The target is pheromone-binding protein 2 from Epiphyas postvittana.

Target sequence: SQDVVKDMSLNFRKGLDACKKELNLPDTINSDFNRFWNDDHVVTNRDTGCAIMCLSSKLELVSDTGLHHGNTLEYAKQHGADDTVAQQIVDLLHSCAQAVPDLEDPCLKVLEWAKCFKAEIHKLNWAPSAEVMAAEMLAEV

Starting nanobody, numbered sequentially along the chain: QLQLVESGGGLVQAGGSMRLSCAASRNIIGYYNGWHRQAPGKQRELVAKITFGGTDYADSVKGRFTISRDNTKNTVYLQMNSLKVEDTAVYYCAASRFFSENDYWGQGTQVTVSS

Predicted structure:
Amino acid sequence: SQDVVKDMSLNFRKGLDACKKELNLPDTINSDFNRFWNDDHVVTNRDTGCAIMCLSSKLELVSDTGLHHGNTLEYAKQHGADDTVAQQIVDLLHSCAQAVPDLEDPCLKVLEWAKCFKAEIHKLNWAPSAEVMAAEMLAEV
Amino acid sequence: QLQLVESGGGLVQAGGSMRLSCAASRNIIGYYNGWHRQAPGKQRELVAKITFGGTDYADSVKGRFTISRDNTKNTVYLQMNSLKVEDTAVYYCAASRFFSENDYWGQGTQVTVSS
């Protein structure tokens, strides 16, 4: 469901300025969040992985024991997912977590997790278009 | 590989305060950090943990201990106030990675609280 993924993404990034300040991360990562769903955009910046970890933690979607199943399910529902779509999103996040290589660097691990999720959402055709994301981000600023 | 070194332990009288430090060998951004302790004859127990989203404490230390970290110094702290004899233990700093079973551990620092 493209609208669900769009709304989750717009909400997810609301904490980005706070995370950049806490982690002393450069504004250059903004483009990775702006272009995240673009099919031709490859996210390689470690700092973006650190930011995704911070955002996920602040929303209580992850903890020291891994992905928080109940909170993540509820997060999807709060952004328009019905029970079936919410379960699919949560299942993809779990399966991507199991597929991530055991990298020493936790920010790179989170980045690989996010890239897996991006690829899976694209396979479902649930990725919002670049035009839709750009329009929504301009409306928020 | 991440290495953790605790310092700041020692002897303190009951009712006193002590601050433990845990120096990490590299950037701790993205790790979950915690303090554990092991008293003689007991199993190691979680004392405090910290993430970006908050802190959590064992009931026995809540209100008396505070975990914090300084990402610019790669250091995790445990401020221990109103110490009790039962707080006597070896205190271990721990770090864990998201999606990993394995934690990194320091060698521990002894805290002894005398009456």

Every structure here is computed rather than measured, and every verdict on binding is a prediction drawn from the modeled interface.

## Binder Phe98 and Tyr104

Versus the starting design, our first baseline, the p.Phe98Tyr + p.Tyr104Ala mutant is probably the weaker binder. In CDR3, Phe98 lies against the target's Met53, Val62, Gly66 and Trp113, while binder Tyr104 hydrogen-bonds to target Glu104. The mutant cannot be placed reliably. A hydroxyl in a greasy patch could be to blame, as could the loss of that hydrogen bond.

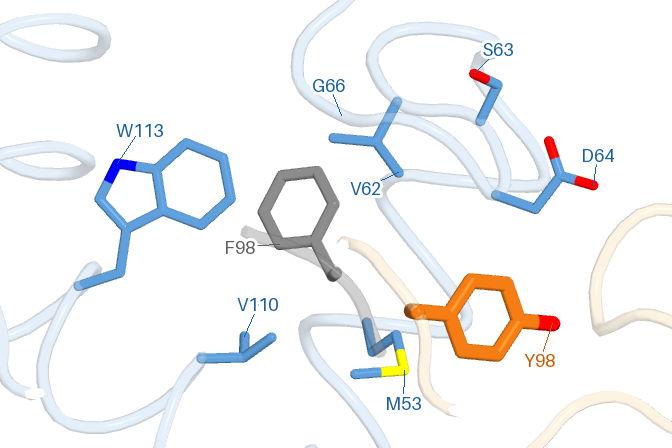
The p.Phe98Tyr swap near target Met53, Val62 and Trp113, with the old side chain gray, the new one orange and target residues blue. The close-ups each come from a single predicted structure, whose polar contacts are dashed; some don't hold up in repeat predictions, and the text doesn't count them.

## Binder Gly53

Once p.Gly53Arg is made, the predicted interaction is undermined. This CDR2 glycine only grazes target Ser57 and Lys58. The mutant has no dependable pose, so I can only suggest that a long cation is unwelcome beside that lysine.

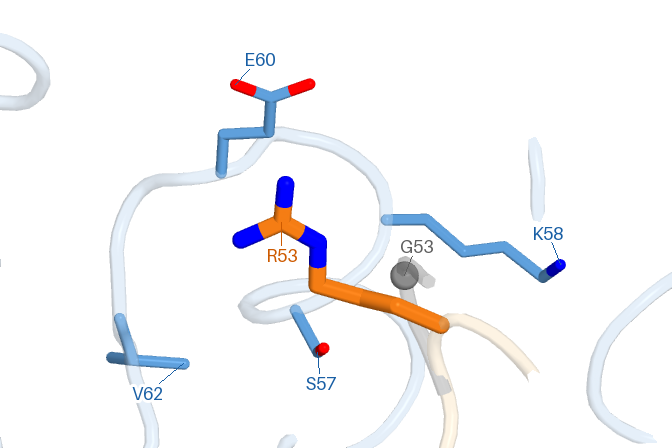
The p.Gly53Arg swap beside target Ser57, Lys58 and Glu60.

## Binder Gly53 and Tyr104

For p.Gly53Asn + p.Tyr104Arg, we'd expect binding to be far stronger than the baseline's. Binder Asn53 hydrogen-bonds to the backbone of target Ser57, which glycine merely brushed. Binder Arg104 replaces the hydrogen bond to target Glu104 with a salt bridge, and Tyr31 in CDR1 gains a hydrogen bond to the same glutamate. Either swap could supply the gain, and both enter the baseline.

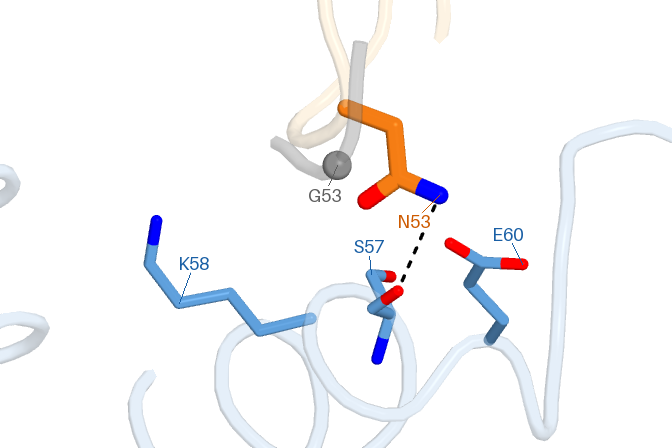
The p.Gly53Asn swap beside target Ser57, Lys58 and Glu60.

## Binder Ile29 and Ser100

As for p.Ile29Val + p.Ser100Gly, the mutant is predicted to bind about as well as before. In CDR1, valine keeps isoleucine's hydrophobic contacts with target Leu23 and Cys50 and adds a backbone hydrogen bond to target Arg46. Position 100 in CDR3 stays marginal. New hydrogen bonds to target Lys58 may offset losses that include the salt bridge from binder Arg97 to target Asp102. Neither swap is kept.

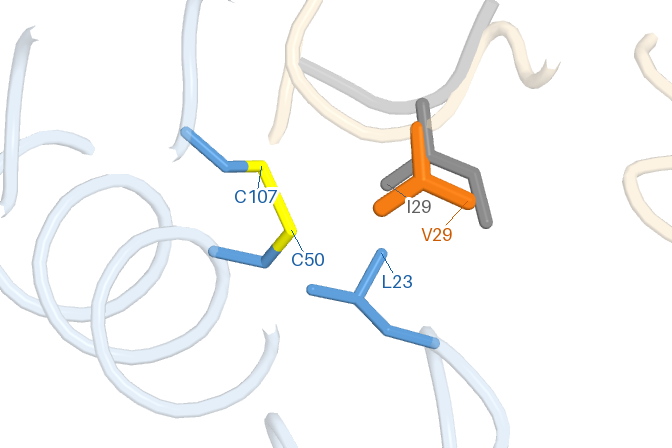
The p.Ile29Val swap with target Leu23, Cys50 and Cys107.

## Binder Thr51 and Asn53

With p.Thr51Tyr + p.Asn53Gln, the modeled hold on the target is neither tighter nor looser. In CDR2, Thr51 skims target Asp64, and tyrosine finds no lasting partner. Binder Gln53 trades the hydrogen bond to target Ser57 for bonding to neighboring Lys58, apparently an even exchange for the longer amide. The baseline stands.

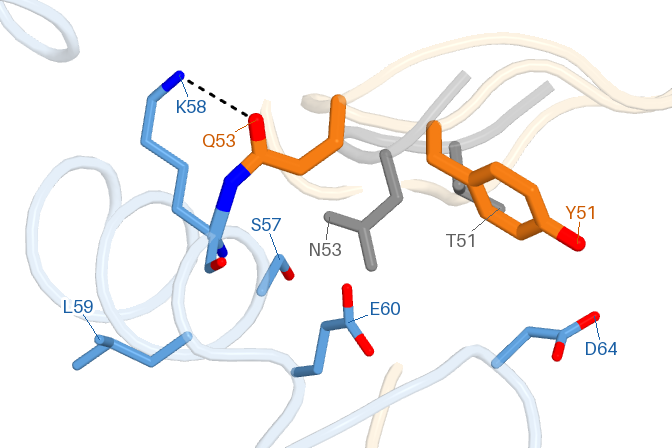
The p.Thr51Tyr + p.Asn53Gln swaps near target Ser57, Lys58 and Asp64.

## Binder Gly30 and Phe98

Versus the baseline, p.Gly30Lys + p.Phe98Ile is probably a far weaker binder. Gly30 in CDR1 sits close to target Met53, Pro106 and Cys107, where lysine may not fit. Isoleucine, branched near the backbone, may also suit the hydrophobic site of binder Phe98 poorly. No convincing complex emerges, and the effects cannot be separated.

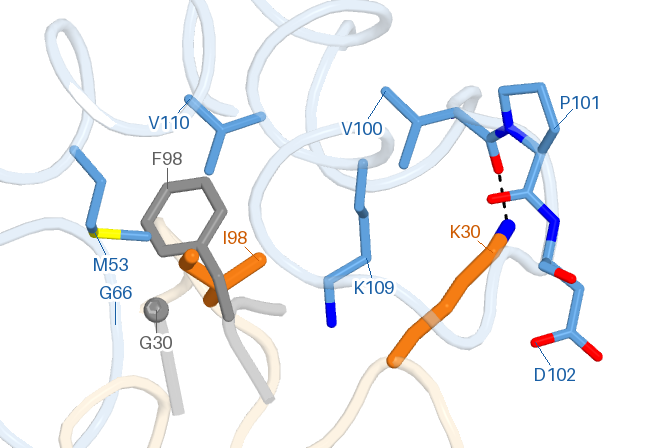
The p.Gly30Lys + p.Phe98Ile swaps near target Met53, Gly66, Lys109 and Val110.

## Binder Thr51 and Asn53 again

Once p.Thr51Ser + p.Asn53Gly is made, the predicted interaction is preserved. Binder Ser51 makes no stable contact, and Gly53 gives up the hydrogen bond to target Ser57, while binder Arg26 settles against target Asp105. Either the asparagine is dispensable here or the serine compensates for its removal. The baseline keeps Thr51 and Asn53.

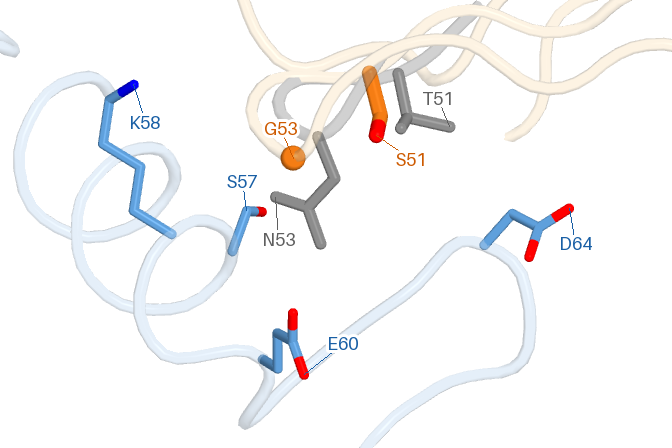
The p.Thr51Ser + p.Asn53Gly swaps near target Ser57, Lys58 and Asp64.

## Binder Glu101 and Arg104

For p.Glu101Lys + p.Arg104Tyr, we'd expect weaker binding than the baseline's. Position 101 in CDR3 has no persistent contact with either charge. Tyrosine reduces the salt bridge with target Glu104 to a hydrogen bond, and binder Leu2 and Tyr31 lose their bonds to that glutamate. This thinner network may explain the drop, although the charge reversal could act indirectly.

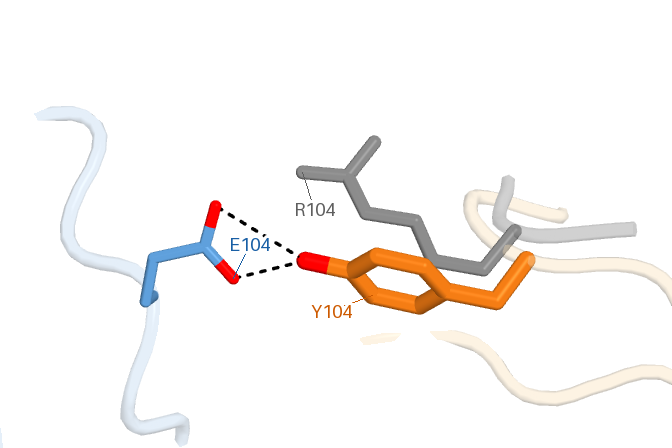
The p.Arg104Tyr swap opposite target Glu104.

## Binder Ser96 and Phe98

As for p.Ser96Gly + p.Phe98Leu, the mutant ends up with far better predicted binding. Glycine sheds a faint contact with target Asp64. Leucine keeps target Val62 and the backbone hydrogen bond to target Lys109, and meets Gly66 in place of the target's Met53, Val110 and Trp113. Alongside, binder Arg97 gains contact with target Pro106, and binder Phe99 with target Val100. Perhaps a freer backbone and a smaller hydrophobe together let CDR3 seat better. Both swaps are carried forward.

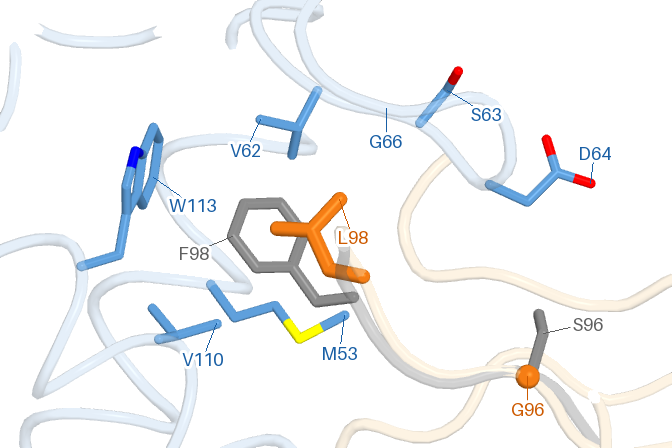
The p.Ser96Gly + p.Phe98Leu swaps among target Met53, Val62, Asp64, Gly66 and Trp113.

## Binder Thr51 alone

With p.Thr51Ser, the modeled hold is tighter. In this baseline the threonine rests against target Asp64, and serine lets go of it. Binder Asn53 now also reaches target Ser63 and hydrogen-bonds to the backbone of target Val62, while binder Asn27 bonds to target Arg46. The benefit looks indirect, as though removing a methyl group lets CDR2 shift. Ser51 joins the baseline.

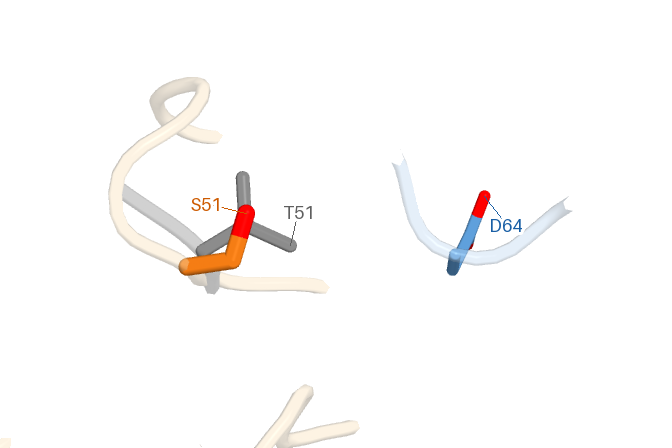
The p.Thr51Ser swap beside target Asp64.

## Binder Ile29

Versus the baseline, p.Ile29Glu is probably much the weaker binder. Isoleucine covers target Leu23 and Cys50, and with glutamate the binding mode becomes uncertain. Since valine preserves those contacts, the likely problem is putting a carboxylate against a nonpolar surface.

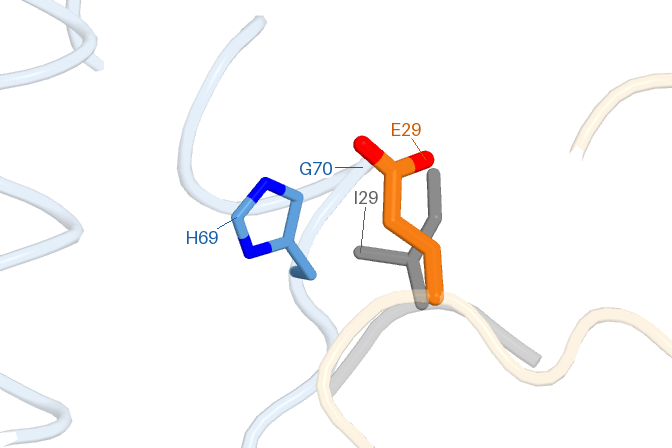
The p.Ile29Glu swap near target His69 and Gly70, with the old binder laid onto the new pose.

## Binder Arg97 and Arg104

Once p.Arg97Glu + p.Arg104Asp is made, the predicted interaction is badly undermined. These CDR3 arginines form salt bridges with target Asp102 and Glu104, respectively. Binder Glu97 pairs with target Lys109 instead, but Asp104 on the binder finds no partner. The new pairing seems poor compensation for presenting acids to an acidic loop.

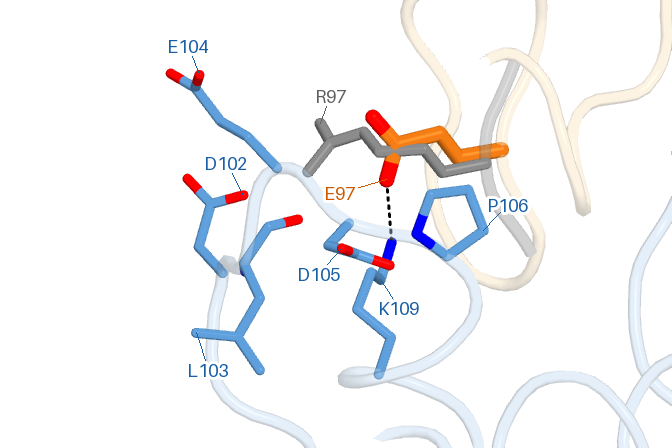
The p.Arg97Glu swap with target Asp102, Glu104, Pro106 and Lys109.

## Binder Asn53

For p.Asn53Asp, we'd expect binding to be weaker than the baseline's. Asparagine hydrogen-bonds to the backbone of target Ser57 and Val62, whereas aspartate is left with a bond from its own backbone to that serine. The shapes are nearly identical, so I suspect the missing amide donor or the added charge.

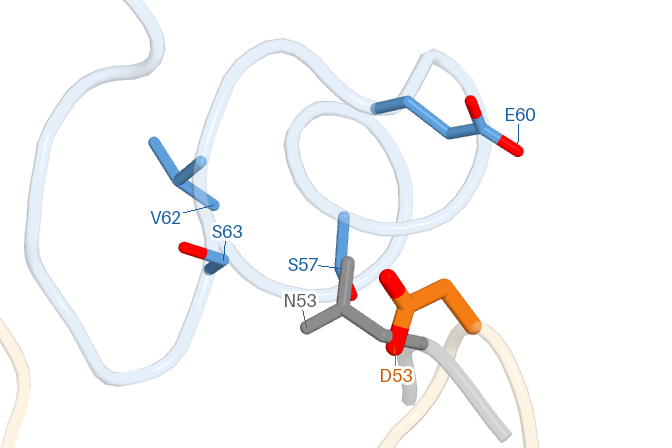
The p.Asn53Asp swap beside target Ser57, Glu60, Val62 and Ser63.

## Binder Tyr32 and Arg97

As for p.Tyr32Ile + p.Arg97His, the mutant is predicted to bind far worse. Tyr32 in CDR1 spans target Met53, Ser63 and Asp64 and hydrogen-bonds to the serine's backbone; isoleucine reaches only the aspartate. Binder His97 still bonds to the target's backbone but lacks the salt bridge to its Asp102. Both losses plausibly contribute.

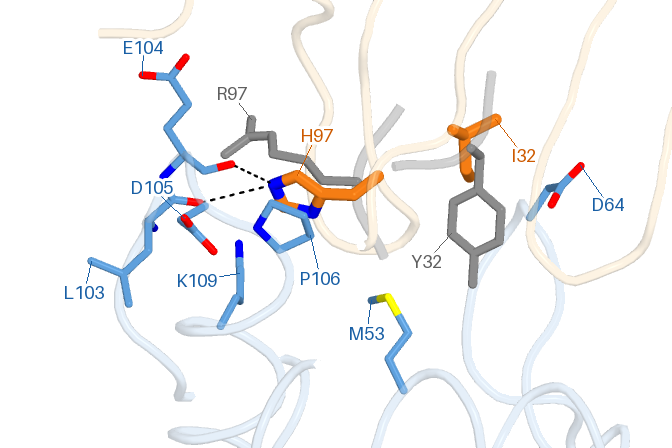
The p.Tyr32Ile + p.Arg97His swaps with target Met53, Asp64, Leu103 and Glu104.

## Binder Arg104 alone

With p.Arg104Tyr, the modeled hold is essentially unchanged. Tyrosine leans on target Glu104 without a salt bridge, but binder Arg26 switches from target Asp105 to supply one, which may cushion the loss. Arg104 thus looks replaceable in this setting, though it stays in the baseline.

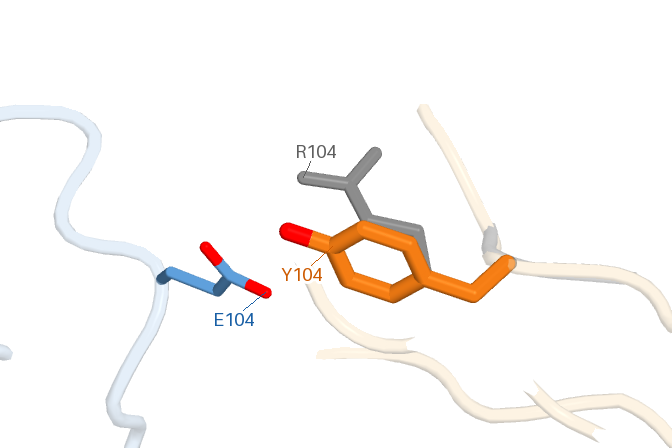
The p.Arg104Tyr swap next to target Glu104.

## Binder Tyr31 and Leu98

Versus the baseline, p.Tyr31Trp + p.Leu98His is probably a far weaker binder. Tryptophan keeps contact with target Pro106 but loses tyrosine's hydrogen bonding to the side chain and backbone of target Glu104. Histidine exchanges the backbone bond to target Lys109 for a bond to target Ser63, and sets a polar ring against the target's Met53 and Val62. Either change could be costly.

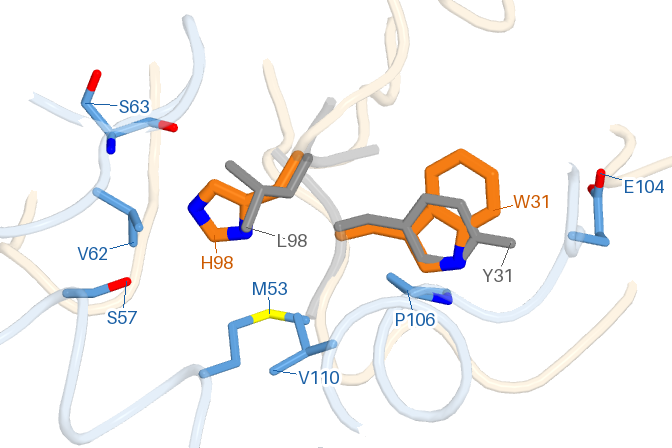
The p.Tyr31Trp + p.Leu98His swaps with target Met53, Val62, Glu104 and Pro106.

## Binder Asn53 and Arg104

Once p.Asn53Gly + p.Arg104Tyr is made, the predicted interaction is severely weakened. Glycine forfeits the hydrogen bonds to target Ser57 and Val62, and tyrosine offers target Glu104 a hydrogen bond in place of a salt bridge. Because p.Arg104Tyr alone is neutral on this baseline, the comparison points to binder Asn53. Glycine is tolerated in an earlier mutant that retains Arg104, so the two binder positions may partly cover for each other.

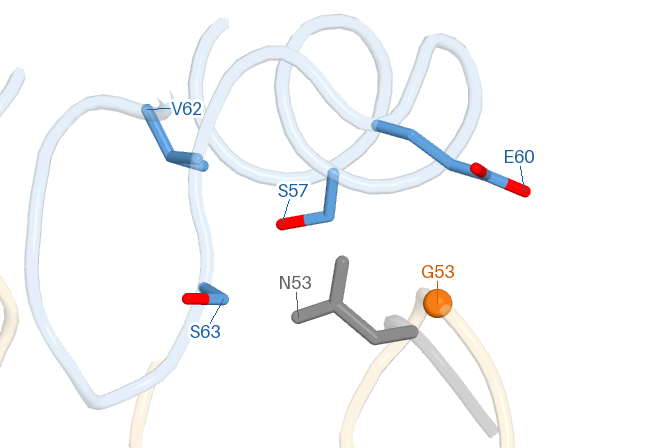
The p.Asn53Gly swap beside target Ser57, Val62 and Ser63.

## Binder Arg97

For p.Arg97Pro, we'd expect far weaker binding than the baseline's. Arginine pairs with target Asp102 and hydrogen-bonds to the backbone of target Leu103. Proline's side chain can do neither and may also distort CDR3, though the model is too uncertain to show which matters more.

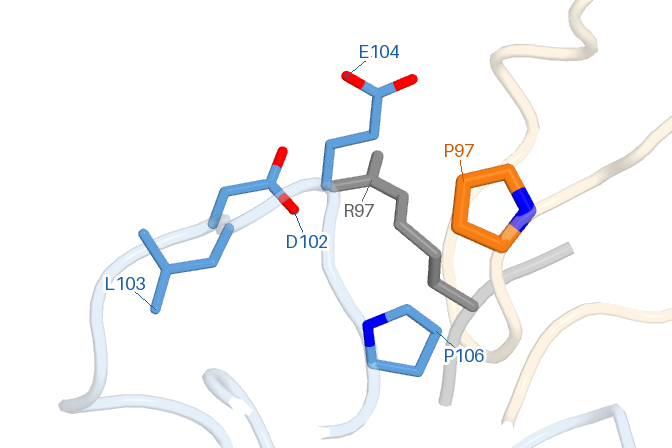
The p.Arg97Pro swap with target Asp102, Leu103, Glu104 and Pro106.

## Binder Lys49 and Phe52

As for p.Lys49Tyr + p.Phe52Thr, predicted binding ends up far worse. In CDR2, Lys49 forms a salt bridge with target Asp64, and Phe52 lies across the target's helical residues Leu23, Met53, Cys54 and Ser57. The mutant has no trustworthy placement, plausibly because it gives up both the charge and the broad hydrophobic contact.

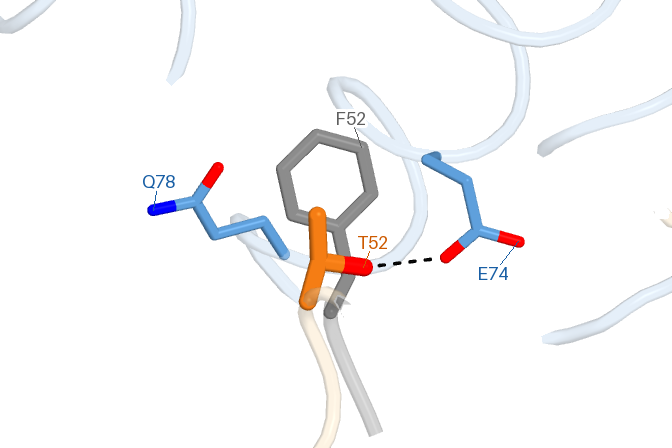
The p.Phe52Thr swap near target Glu74 and Gln78, with the old binder laid onto the new pose.

## What the predictions favor

The best design overall is p.Thr51Ser + p.Gly53Asn + p.Ser96Gly + p.Phe98Leu + p.Tyr104Arg. It has a confidently modeled interface and is predicted to bind far better than the starting nanobody.

Final sequence: QLQLVESGGGLVQAGGSMRLSCAASRNIIGYYNGWHRQAPGKQRELVAKISFNGTDYADSVKGRFTISRDNTKNTVYLQMNSLKVEDTAVYYCAAGRLFSENDRWGQGTQVTVSS

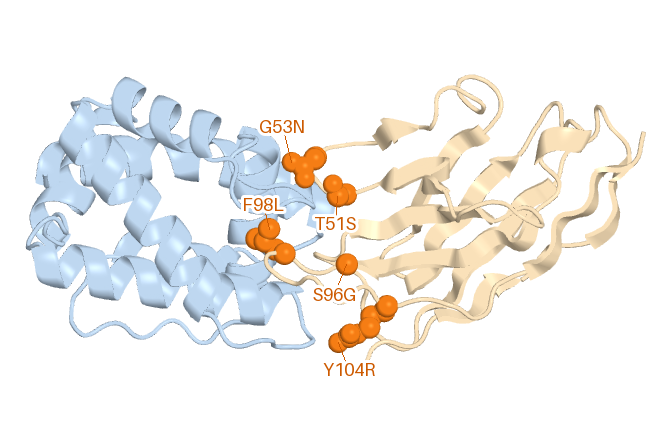
The whole final complex, with the target pale blue, the binder pale orange and side chains that differ from the start as orange spheres.

The predictions favor hydrophobic side chains over the target's nonpolar surfaces. Binder Ile29 (or valine) and Phe52 cover the helical patch around target Leu23, Cys50 and Met53. Binder Leu98, introduced together with Gly96, meets target Met53 and Val62, and binder Phe99, never varied, reaches target Leu67, Val100 and Trp113.

Along the target's acidic loop, from Asp102 to Asp105, they favor cations and hydrogen-bond donors. Every mutant that replaces binder Arg97 fares far worse. Binder Tyr31, Arg26 and Arg104 complete that network, although tyrosine can stand in at 104 in the final design.

Around target Ser57 to Asp64, they favor a neutral amide at binder position 53 and a small serine at 51, with binder Tyr32 and Lys49 retained. They argue against charge at binder position 53, an acid at 29, proline at 97, and paired acids at 97 and 104. Tyrosine, histidine and isoleucine at binder position 98 also look unpromising, but each appears only alongside another swap.